# A minibinder against an Arthrobacter ABC transporter

The target is an ABC transporter from Arthrobacter, or possibly one domain of it.

Target sequence: MELMGQVEHHDQLRAWARGDITAEAAVELLIRAFGGRFADRGNAWVVPDEPSAWVDWEKIPEWTGGLSGGERRFLLLAASLGGGEPADLSDVSMLDYALQDLLLDALRHAGGRRVF

Starting binder, 82 residues: GLSKMSPEERAAFLGDHPEFAKAFKAWAKENAADIDNNSISNFFREYAAQHPEQYKLVKEARKLFQRYKPEVVELARELAAQ

Predicted structure:
């Protein structure tokens, strides 16, 4: 029997982040952008720890070299929010409107407004 | 199942960095009623801001917290009770 893995895996990341409000917001950025691709297990920064998983935010800057500019900018902003990695906030101006709206939601959530 | 922080990782978190360990324990005692994932995350941000020269230490300790959040919460509560 094969189980549907992506929904269950995204729930594991949410459970890992629960109670750490900036990590919660940043995990939602990974899950909700680009079809959830950057929250998937194949990424170096998504570390399995069964039955859970966690995000090693410091890995993200190391592994963005093969990505589009928009993907890289978005991920660096997510790593900054979740783990304090350096990022250039002016990169937000170069993202499409849907990603900008998601980042605004993430900032509201991180500030204590539970948007997600 | 749940991964547990090894005795070596627990010792490294507390024992390899006595200034950090002292600060973490003092913080835990002062904030015993409010120890949770968010307050520990905030401790790391504040400690890092006040000790930029210790960036490698803070990064390593924060990674252990990121991996072992429930166990670090339990450890903080134990330290608060000492």
């Amino acid at each position: 029997m094969e189980l549907m893995g992506q929904v269950e895996h995204h729930d594991q990341l949410r459970a890992w982040a629960r109670g750490d409000i900036t990590a919660e917001a940043a995990v939602e950025l990974l899950i909700r952008a680009f079809g959830g691709r950057f929250a998937d297990r194949g990424n170096a920064w998504v570390v399995p720890d069964e039955p859970s998983a966690w995000v090693d935010w410091e890995k993200i800057p190391e592994w963005t070299g093969g990505l589009s500019g928009g993907e890289r900018r978005f991920l660096l902003l997510a790593a900054s929010l979740g783990g304090g990695e350096p990022a250039d906030l002016s990169d937000v101006s170069m993202l499409d409107y849907a990603l900008q709206d998601l980042l605004l939601d993430a900032l509201r959530h991180a500030g204590g407004r539970r948007v997600f | 199942g749940l991964s547990k922080m090894s005795p070596e990782e627990r010792a490294a978190f507390l024992g390899d960095h006595p200034e950090f360990a002292k600060a973490f324990k003092a913080w835990a005692k002062e904030n015993a009623a409010d120890i949770d994932n968010n307050s520990i995350s905030n401790f790391f941000r504040e400690y890092a801001a006040q000790h930029p020269e210790q960036y490698k230490l803070v990064k390593e300790a924060r990674k252990l917290f990121q991996r072992y959040k429930p166990e670090v919460v339990e450890l903080a509560r134990e330290l608060a009770a000492q």

All structures and outcomes here are computed, and none is measured by experiment.

## Around the target's Asp20

The first candidate changes Phe65 to Trp in binder helix 5, and its predicted affinity comes out ahead of the starting design's. Phenylalanine only grazes the target's Asp20, whereas the larger indole rests against it, as binder Lys69 now does too. This closer fit apparently outweighs the loss of hydrogen bonds from binder Asn37 and Ser41. The candidate becomes the current lead.

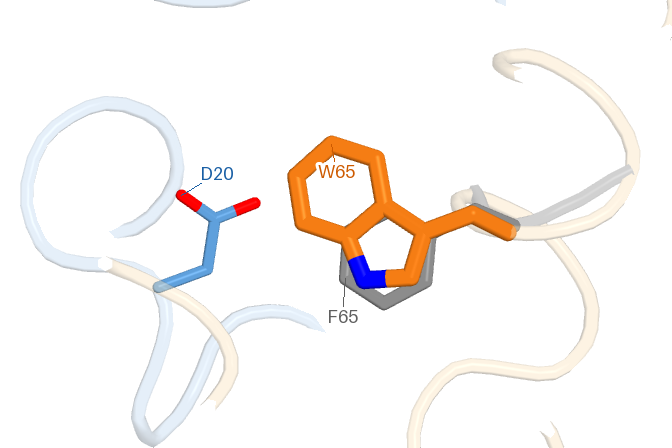
Phe65 to Trp beside target Asp20, with the old side chain in gray, the new one in orange and target residues in blue. Dashes in these pictures mark polar contacts in a single prediction; the discussion ignores those that don't recur across predictions.

With Asn37 to Met in binder helix 3, predicted binding trails far behind that of the current lead. Asparagine lies against target Gly19 and Asp20, but methionine keeps only Gly19. Hydrogen bonds form elsewhere, yet binder Trp65 leaves Asp20 and binder Asn38 loses its bond to the target's Ile21 backbone, suggesting a poorer seat on this loop.

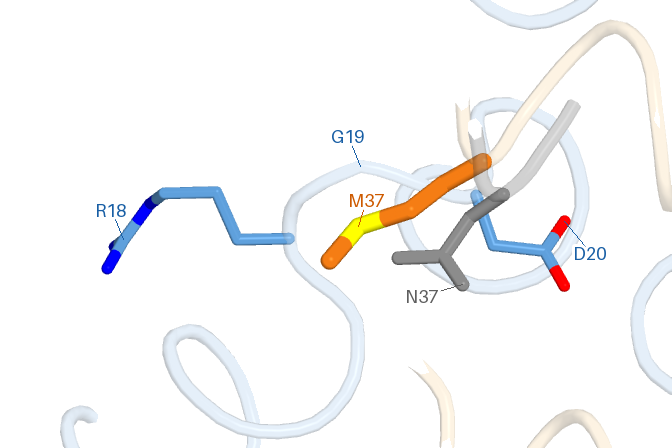
Asn37 to Met with target Arg18, Gly19 and Asp20.

## The target's Asp56 and Glu58

Once Lys63 in helix 5 is changed to Tyr, the binder is expected to grip far more loosely than the current lead. Lysine lies against target Trp54 and forms salt bridges with Asp56 and Glu58. Tyrosine yields no reliable binding arrangement, plausibly because a rigid, neutral ring cannot replace a flexible cation among these carboxylates.

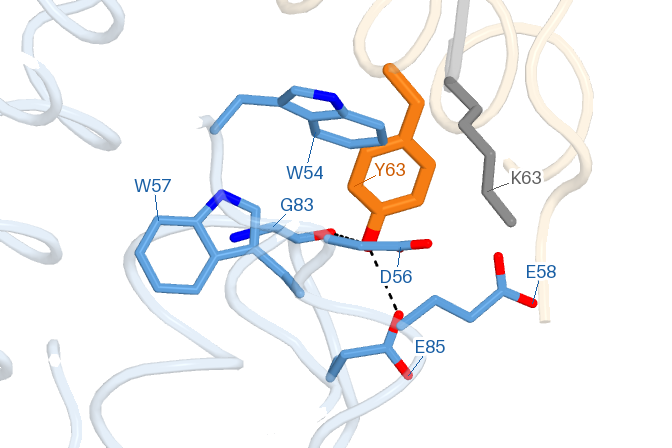
Lys63 to Tyr with target residues including Trp54, Asp56 and Glu58.

## Binder positions 45 and 48

With Ala48 to Lys in helix 3, the binder is predicted to bind more tightly. Alanine makes no lasting contact, while lysine is long enough to donate a hydrogen bond to the backbone of target Gly84. This added anchor probably explains the gain, and Lys48 joins Trp65 in the current lead.

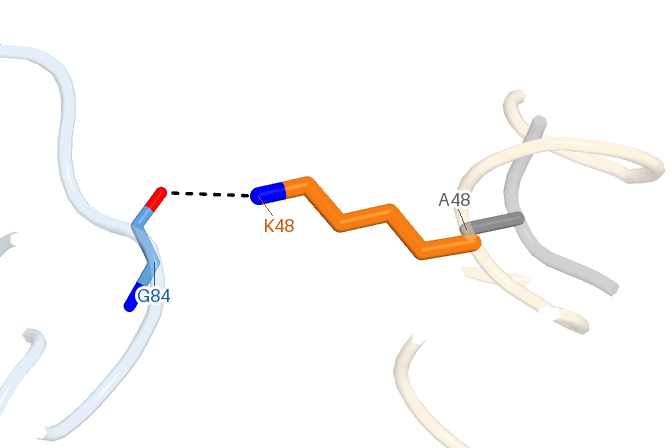
Ala48 to Lys with target Gly84.

The Arg45 to Phe candidate, also in helix 3, is predicted to show much weaker binding than the current lead. Arginine donates a hydrogen bond to target Thr22, which phenylalanine cannot do, and the ring finds no stable contact. Packing against target Trp16, Asp20 and Trp54 also diminishes, and binder Glu60 approaches the like-charged target Glu58.

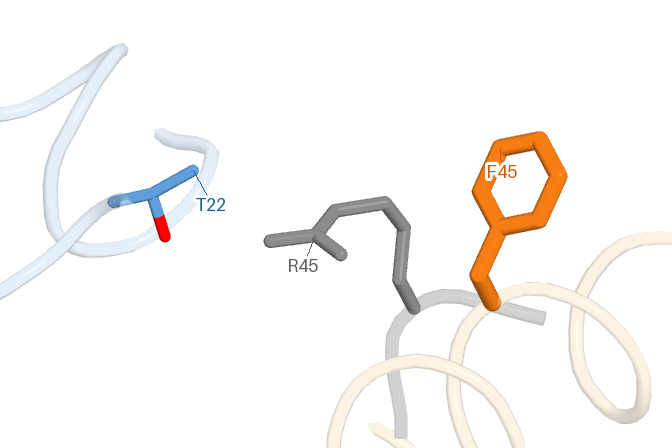
Arg45 to Phe with target Thr22.

Changing Lys48 to Leu loosens the modelled grip greatly. Leucine has no side-chain donor for the target's Gly84 backbone and makes no persistent contact, while binder Gln66 slips off target Trp54. Position 48 seems to reward polar reach more than hydrophobic bulk.

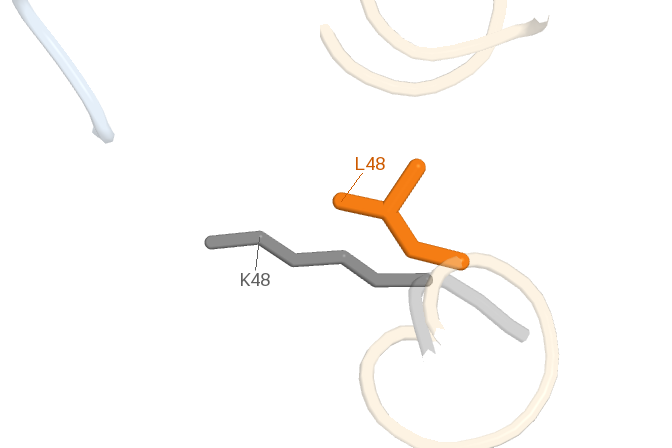
Lys48 to Leu, with the old binder laid onto the new pose and no target residue close enough to draw.

## Charged side chains along helices 3 and 5

The predicted affinity of the Lys59 to Asp candidate comes out far behind the current lead's. In helix 5, this lysine rests against target Glu58 and forms a salt bridge with it. Aspartate loses both interactions and is presumably repelled by the acidic surface.

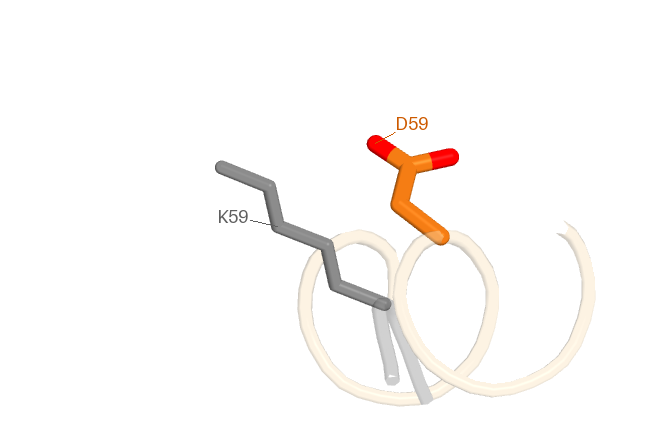
Lys59 to Asp, with the old binder overlaid on the new pose and no target residue within drawing range.

For Arg45 to Gly, computed binding trails that of the current lead. The hydrogen bond to target Thr22 disappears, as it does with phenylalanine, making its loss a likely shared cause. The penalty is smaller here, perhaps because glycine leaves the other contacts intact.

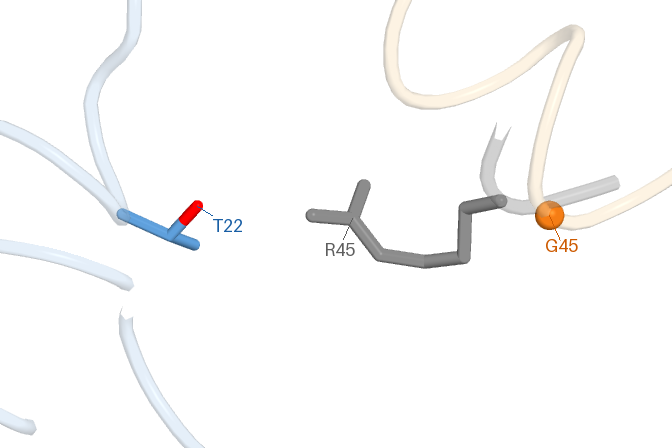
Arg45 to Gly with target Thr22.

Once Arg67 in helix 5 becomes Met, the binder is expected to hold the target much more loosely. Arginine both lies against target Trp54 and forms a salt bridge with Asp49. Methionine keeps only the Trp54 contact, which points to the charge as the important feature.

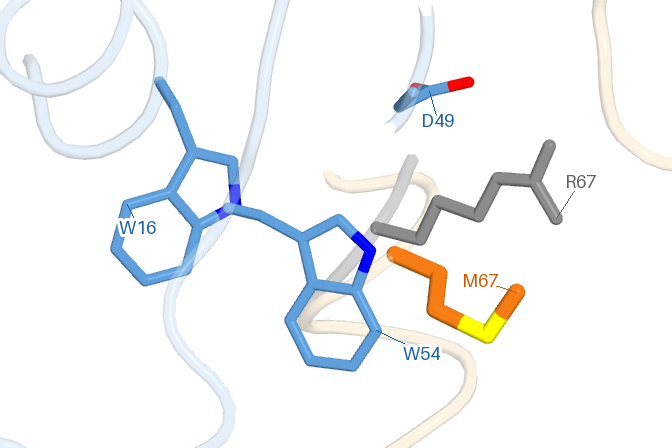
Arg67 to Met with target Trp16, Asp49 and Trp54.

With Arg62 to Met, in the same helix, the binder is predicted to bind about as before. Arginine's hydrogen bond to the backbone of target Gly83 gives way to a faint touch from methionine. That bond seems to contribute little here, and the current lead keeps Arg62.

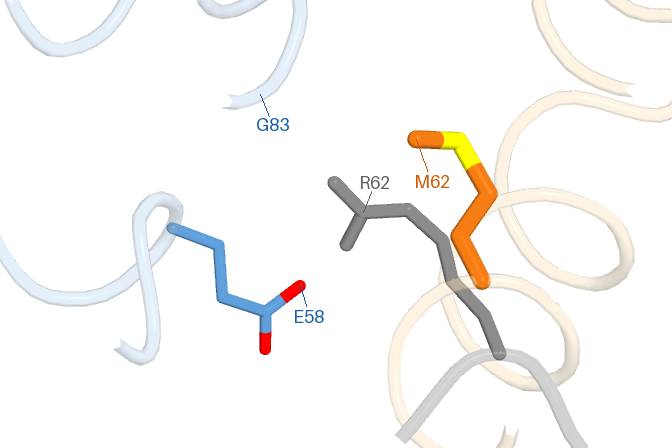
Arg62 to Met with target Glu58 and Gly83.

The Arg67 to Glu candidate is expected to show far weaker binding than the current lead. Like methionine, glutamate stays against target Trp54 but loses the salt bridge to Asp49, which it may also repel. Both substitutions suggest that touching the indole is not enough.

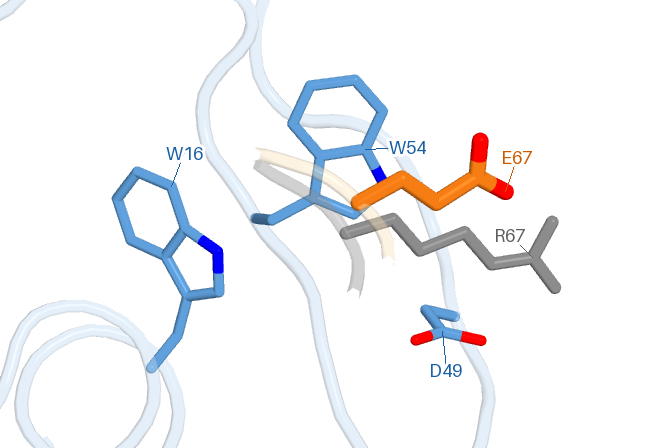
Arg67 to Glu with target Trp16, Asp49 and Trp54.

## The target's loop from Arg18 to Asp20

When Asn37 to Met is made again, now with Lys48 present, the predicted grip tightens. Methionine gives up asparagine's hydrogen bond to the target's Arg18 backbone, but this time covers both Gly19 and Asp20. Binder Asn38 loses its backbone bond to target Gly19, Lys59 its salt bridge to target Glu58, and Gln66 its packing on target Trp16, so the contacts do not readily explain the gain. Lys48, the only sequence difference from the earlier attempt, may steady a pose that suits methionine. Met37 enters the current lead.

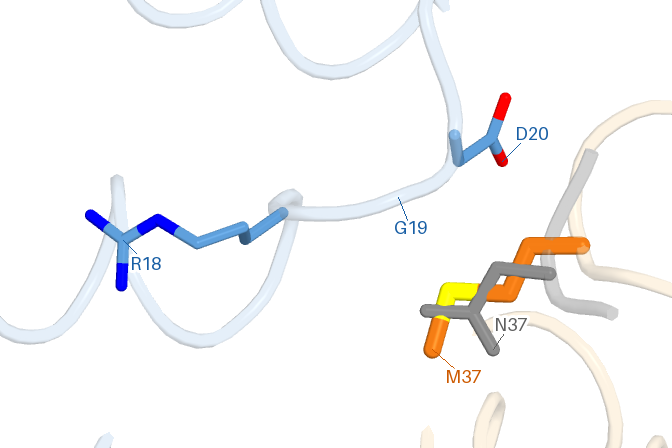
Asn37 to Met beside target Arg18, Gly19 and Asp20.

The computed affinity of the Met37 to Phe candidate comes out behind the current lead's. The ring keeps contact with target Gly19 and Asp20 and also reaches Arg18, so lost contact is not the explanation. Flexible methionine may simply follow the loop's contour better.

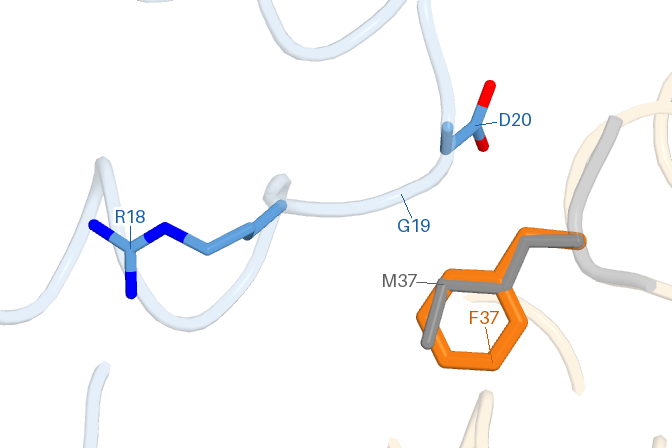
Met37 to Phe with target Arg18, Gly19 and Asp20.

## A binder loop and the middle of helix 5

With Asp16 to Tyr in a binder loop, predicted binding resembles that of the current lead. Neither side chain engages the target consistently, and new packing between binder Lys63 and target Asp56 brings no evident benefit. The substitution is not kept.

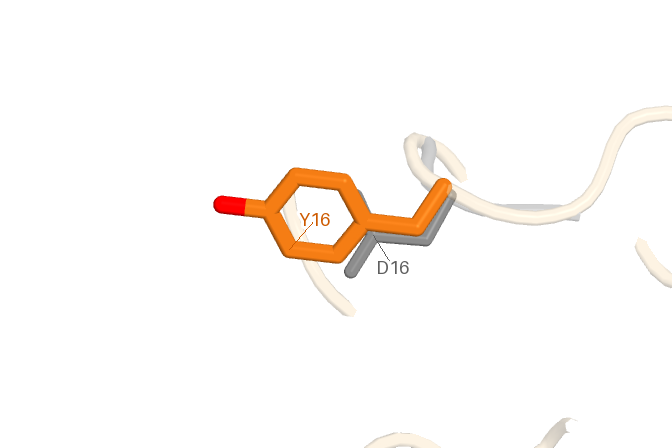
Asp16 to Tyr in the binder, with no target residue near enough to draw.

Once Arg62 to Met is made alongside Met37, the binder is expected to grip more loosely than the current lead. Arg62 now forms a salt bridge with target Glu58, whereas methionine again only brushes Gly83. Binder Arg67 also loses packing against target Asp49. The earlier neutral substitution probably costs more here because arginine has taken over the pairing with Glu58 from Lys59.

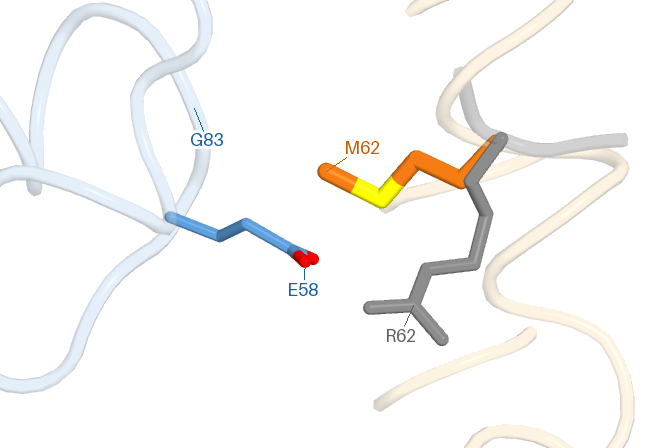
Arg62 to Met beside target Glu58 and Gly83.

With Trp65 to His, the binder is predicted to bind much as the current lead does. Tryptophan by now only skims target Asp20, and histidine has no lasting contact. Restored hydrogen bonds from binder Ser41 and Arg45, to target Asp20 and Thr22 respectively, may compensate. Trp65 stays.

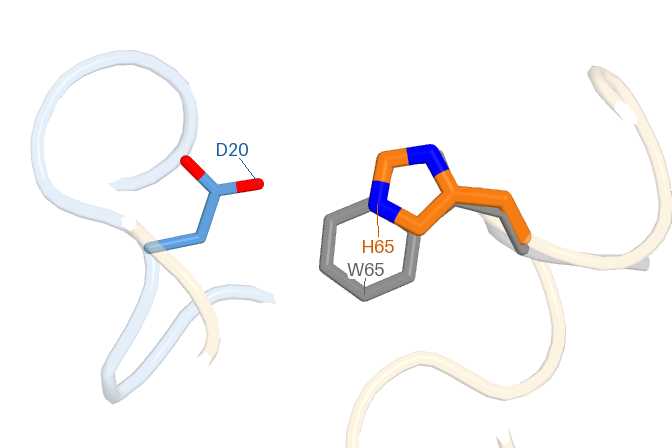
Trp65 to His with target Asp20.

## Around the target's Ile21, Trp54 and Gly84

The Asn38 to Ser candidate, in helix 3, is expected to show weaker binding than the current lead. Asparagine hydrogen-bonds to the backbone of target Ile21 and nestles against that residue. Serine bonds to the backbones of both Gly19 and Ile21 but loses the packing, suggesting that added hydrogen bonds do not make up for a less snug fit.

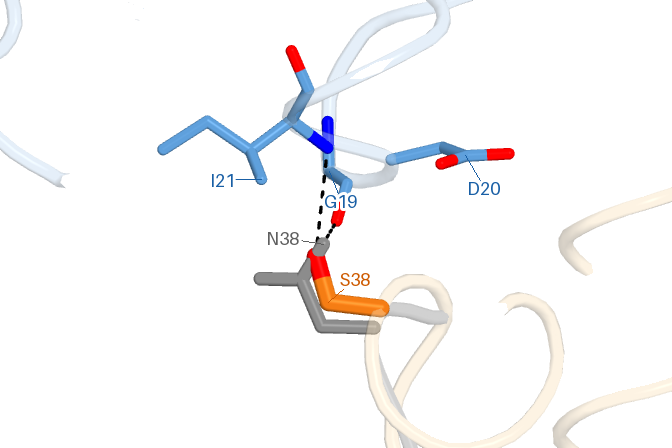
Asn38 to Ser with target Gly19, Asp20 and Ile21.

Changing Gln66 to Asp in helix 5 loosens the modelled grip. Both residues hydrogen-bond through their backbone to target Trp16 and lie against Trp54, so their own contacts do not explain the difference. Binder Arg67 loses packing against target Asp49, and an added negative charge may be unwelcome on this acidic face.

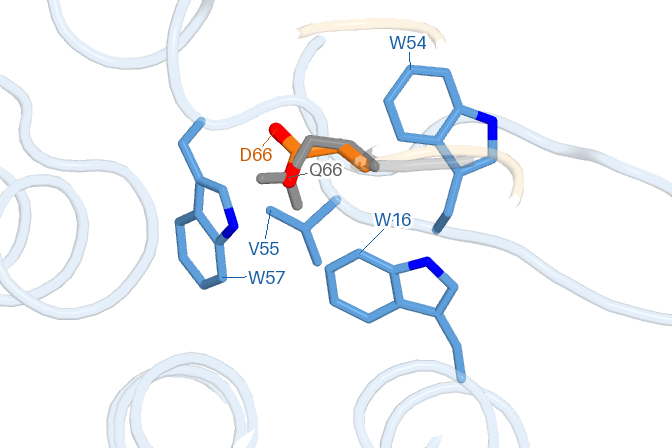
Gln66 to Asp with target Trp16, Trp54, Val55 and Trp57.

The predicted affinity of the Lys48 to Arg candidate comes out far behind the current lead's. The charge is preserved, but the hydrogen bond to target Gly84 is lost and the binder shifts. Despite new salt bridges elsewhere, binder Met37 leaves target Asp20 and Asn38 leaves target Ile21. The broad guanidinium group apparently cannot reproduce the geometry of lysine's compact tip.

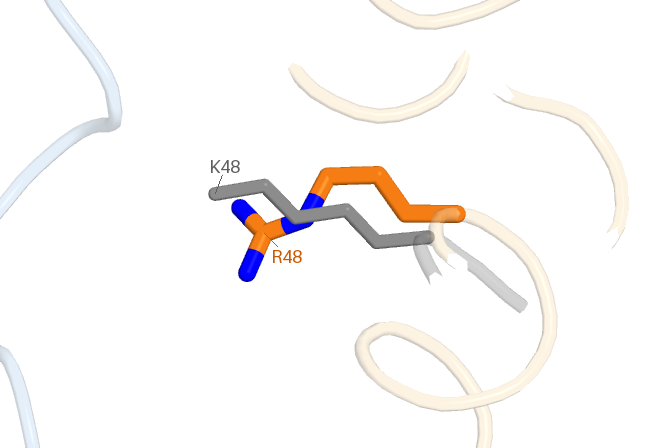
Lys48 to Arg, with the old binder superposed on the new pose and no target residue close enough to draw.

## The interface as a whole

The best design carries Asn37 to Met, Ala48 to Lys and Phe65 to Trp. It is predicted to bind far better than the starting design, and its interface is modelled with confidence.

Final sequence: GLSKMSPEERAAFLGDHPEFAKAFKAWAKENAADIDMNSISNFFREYKAQHPEQYKLVKEARKLWQRYKPEVVELARELAAQ

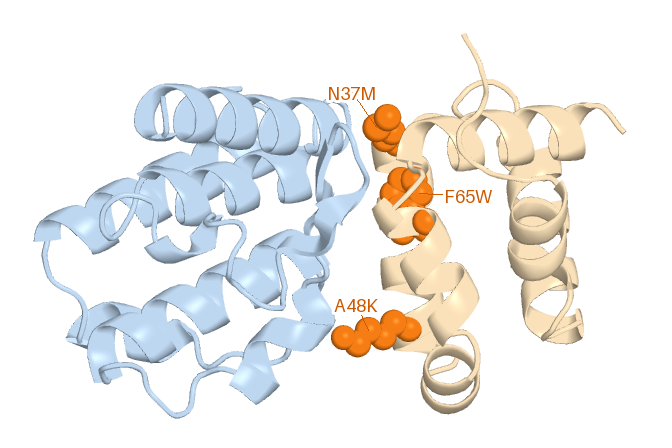
The final complex, with the target in pale blue, the binder in pale orange and side chains that differ from the start as orange spheres.

The predictions favor a binder that meets this acidic surface with long, positively charged side chains. Binder Arg62 pairs with target Glu58, Lys63 with Asp56, Arg67 with Asp49, and Lys69 with Asp20. Binder Gln66 sits against target Trp54 and bonds through its backbone to Trp16.

Along binder helix 3, they favor lysine specifically at 48 to reach target Gly84, asparagine at 38 to fit against Ile21, and, with Lys48 present, methionine at 37 over Gly19 and Asp20. Arg45 and Lys59 are worth keeping, although their contacts vary between leads. Position 65 benefits early from tryptophan but later accepts histidine, and binder position 16 tolerates tyrosine.

The predictions disfavor acidic residues at binder positions 59, 66 and 67, aromatic rings at 37, 45 and 63, and neutral replacements for lysines and arginines that hold a salt bridge.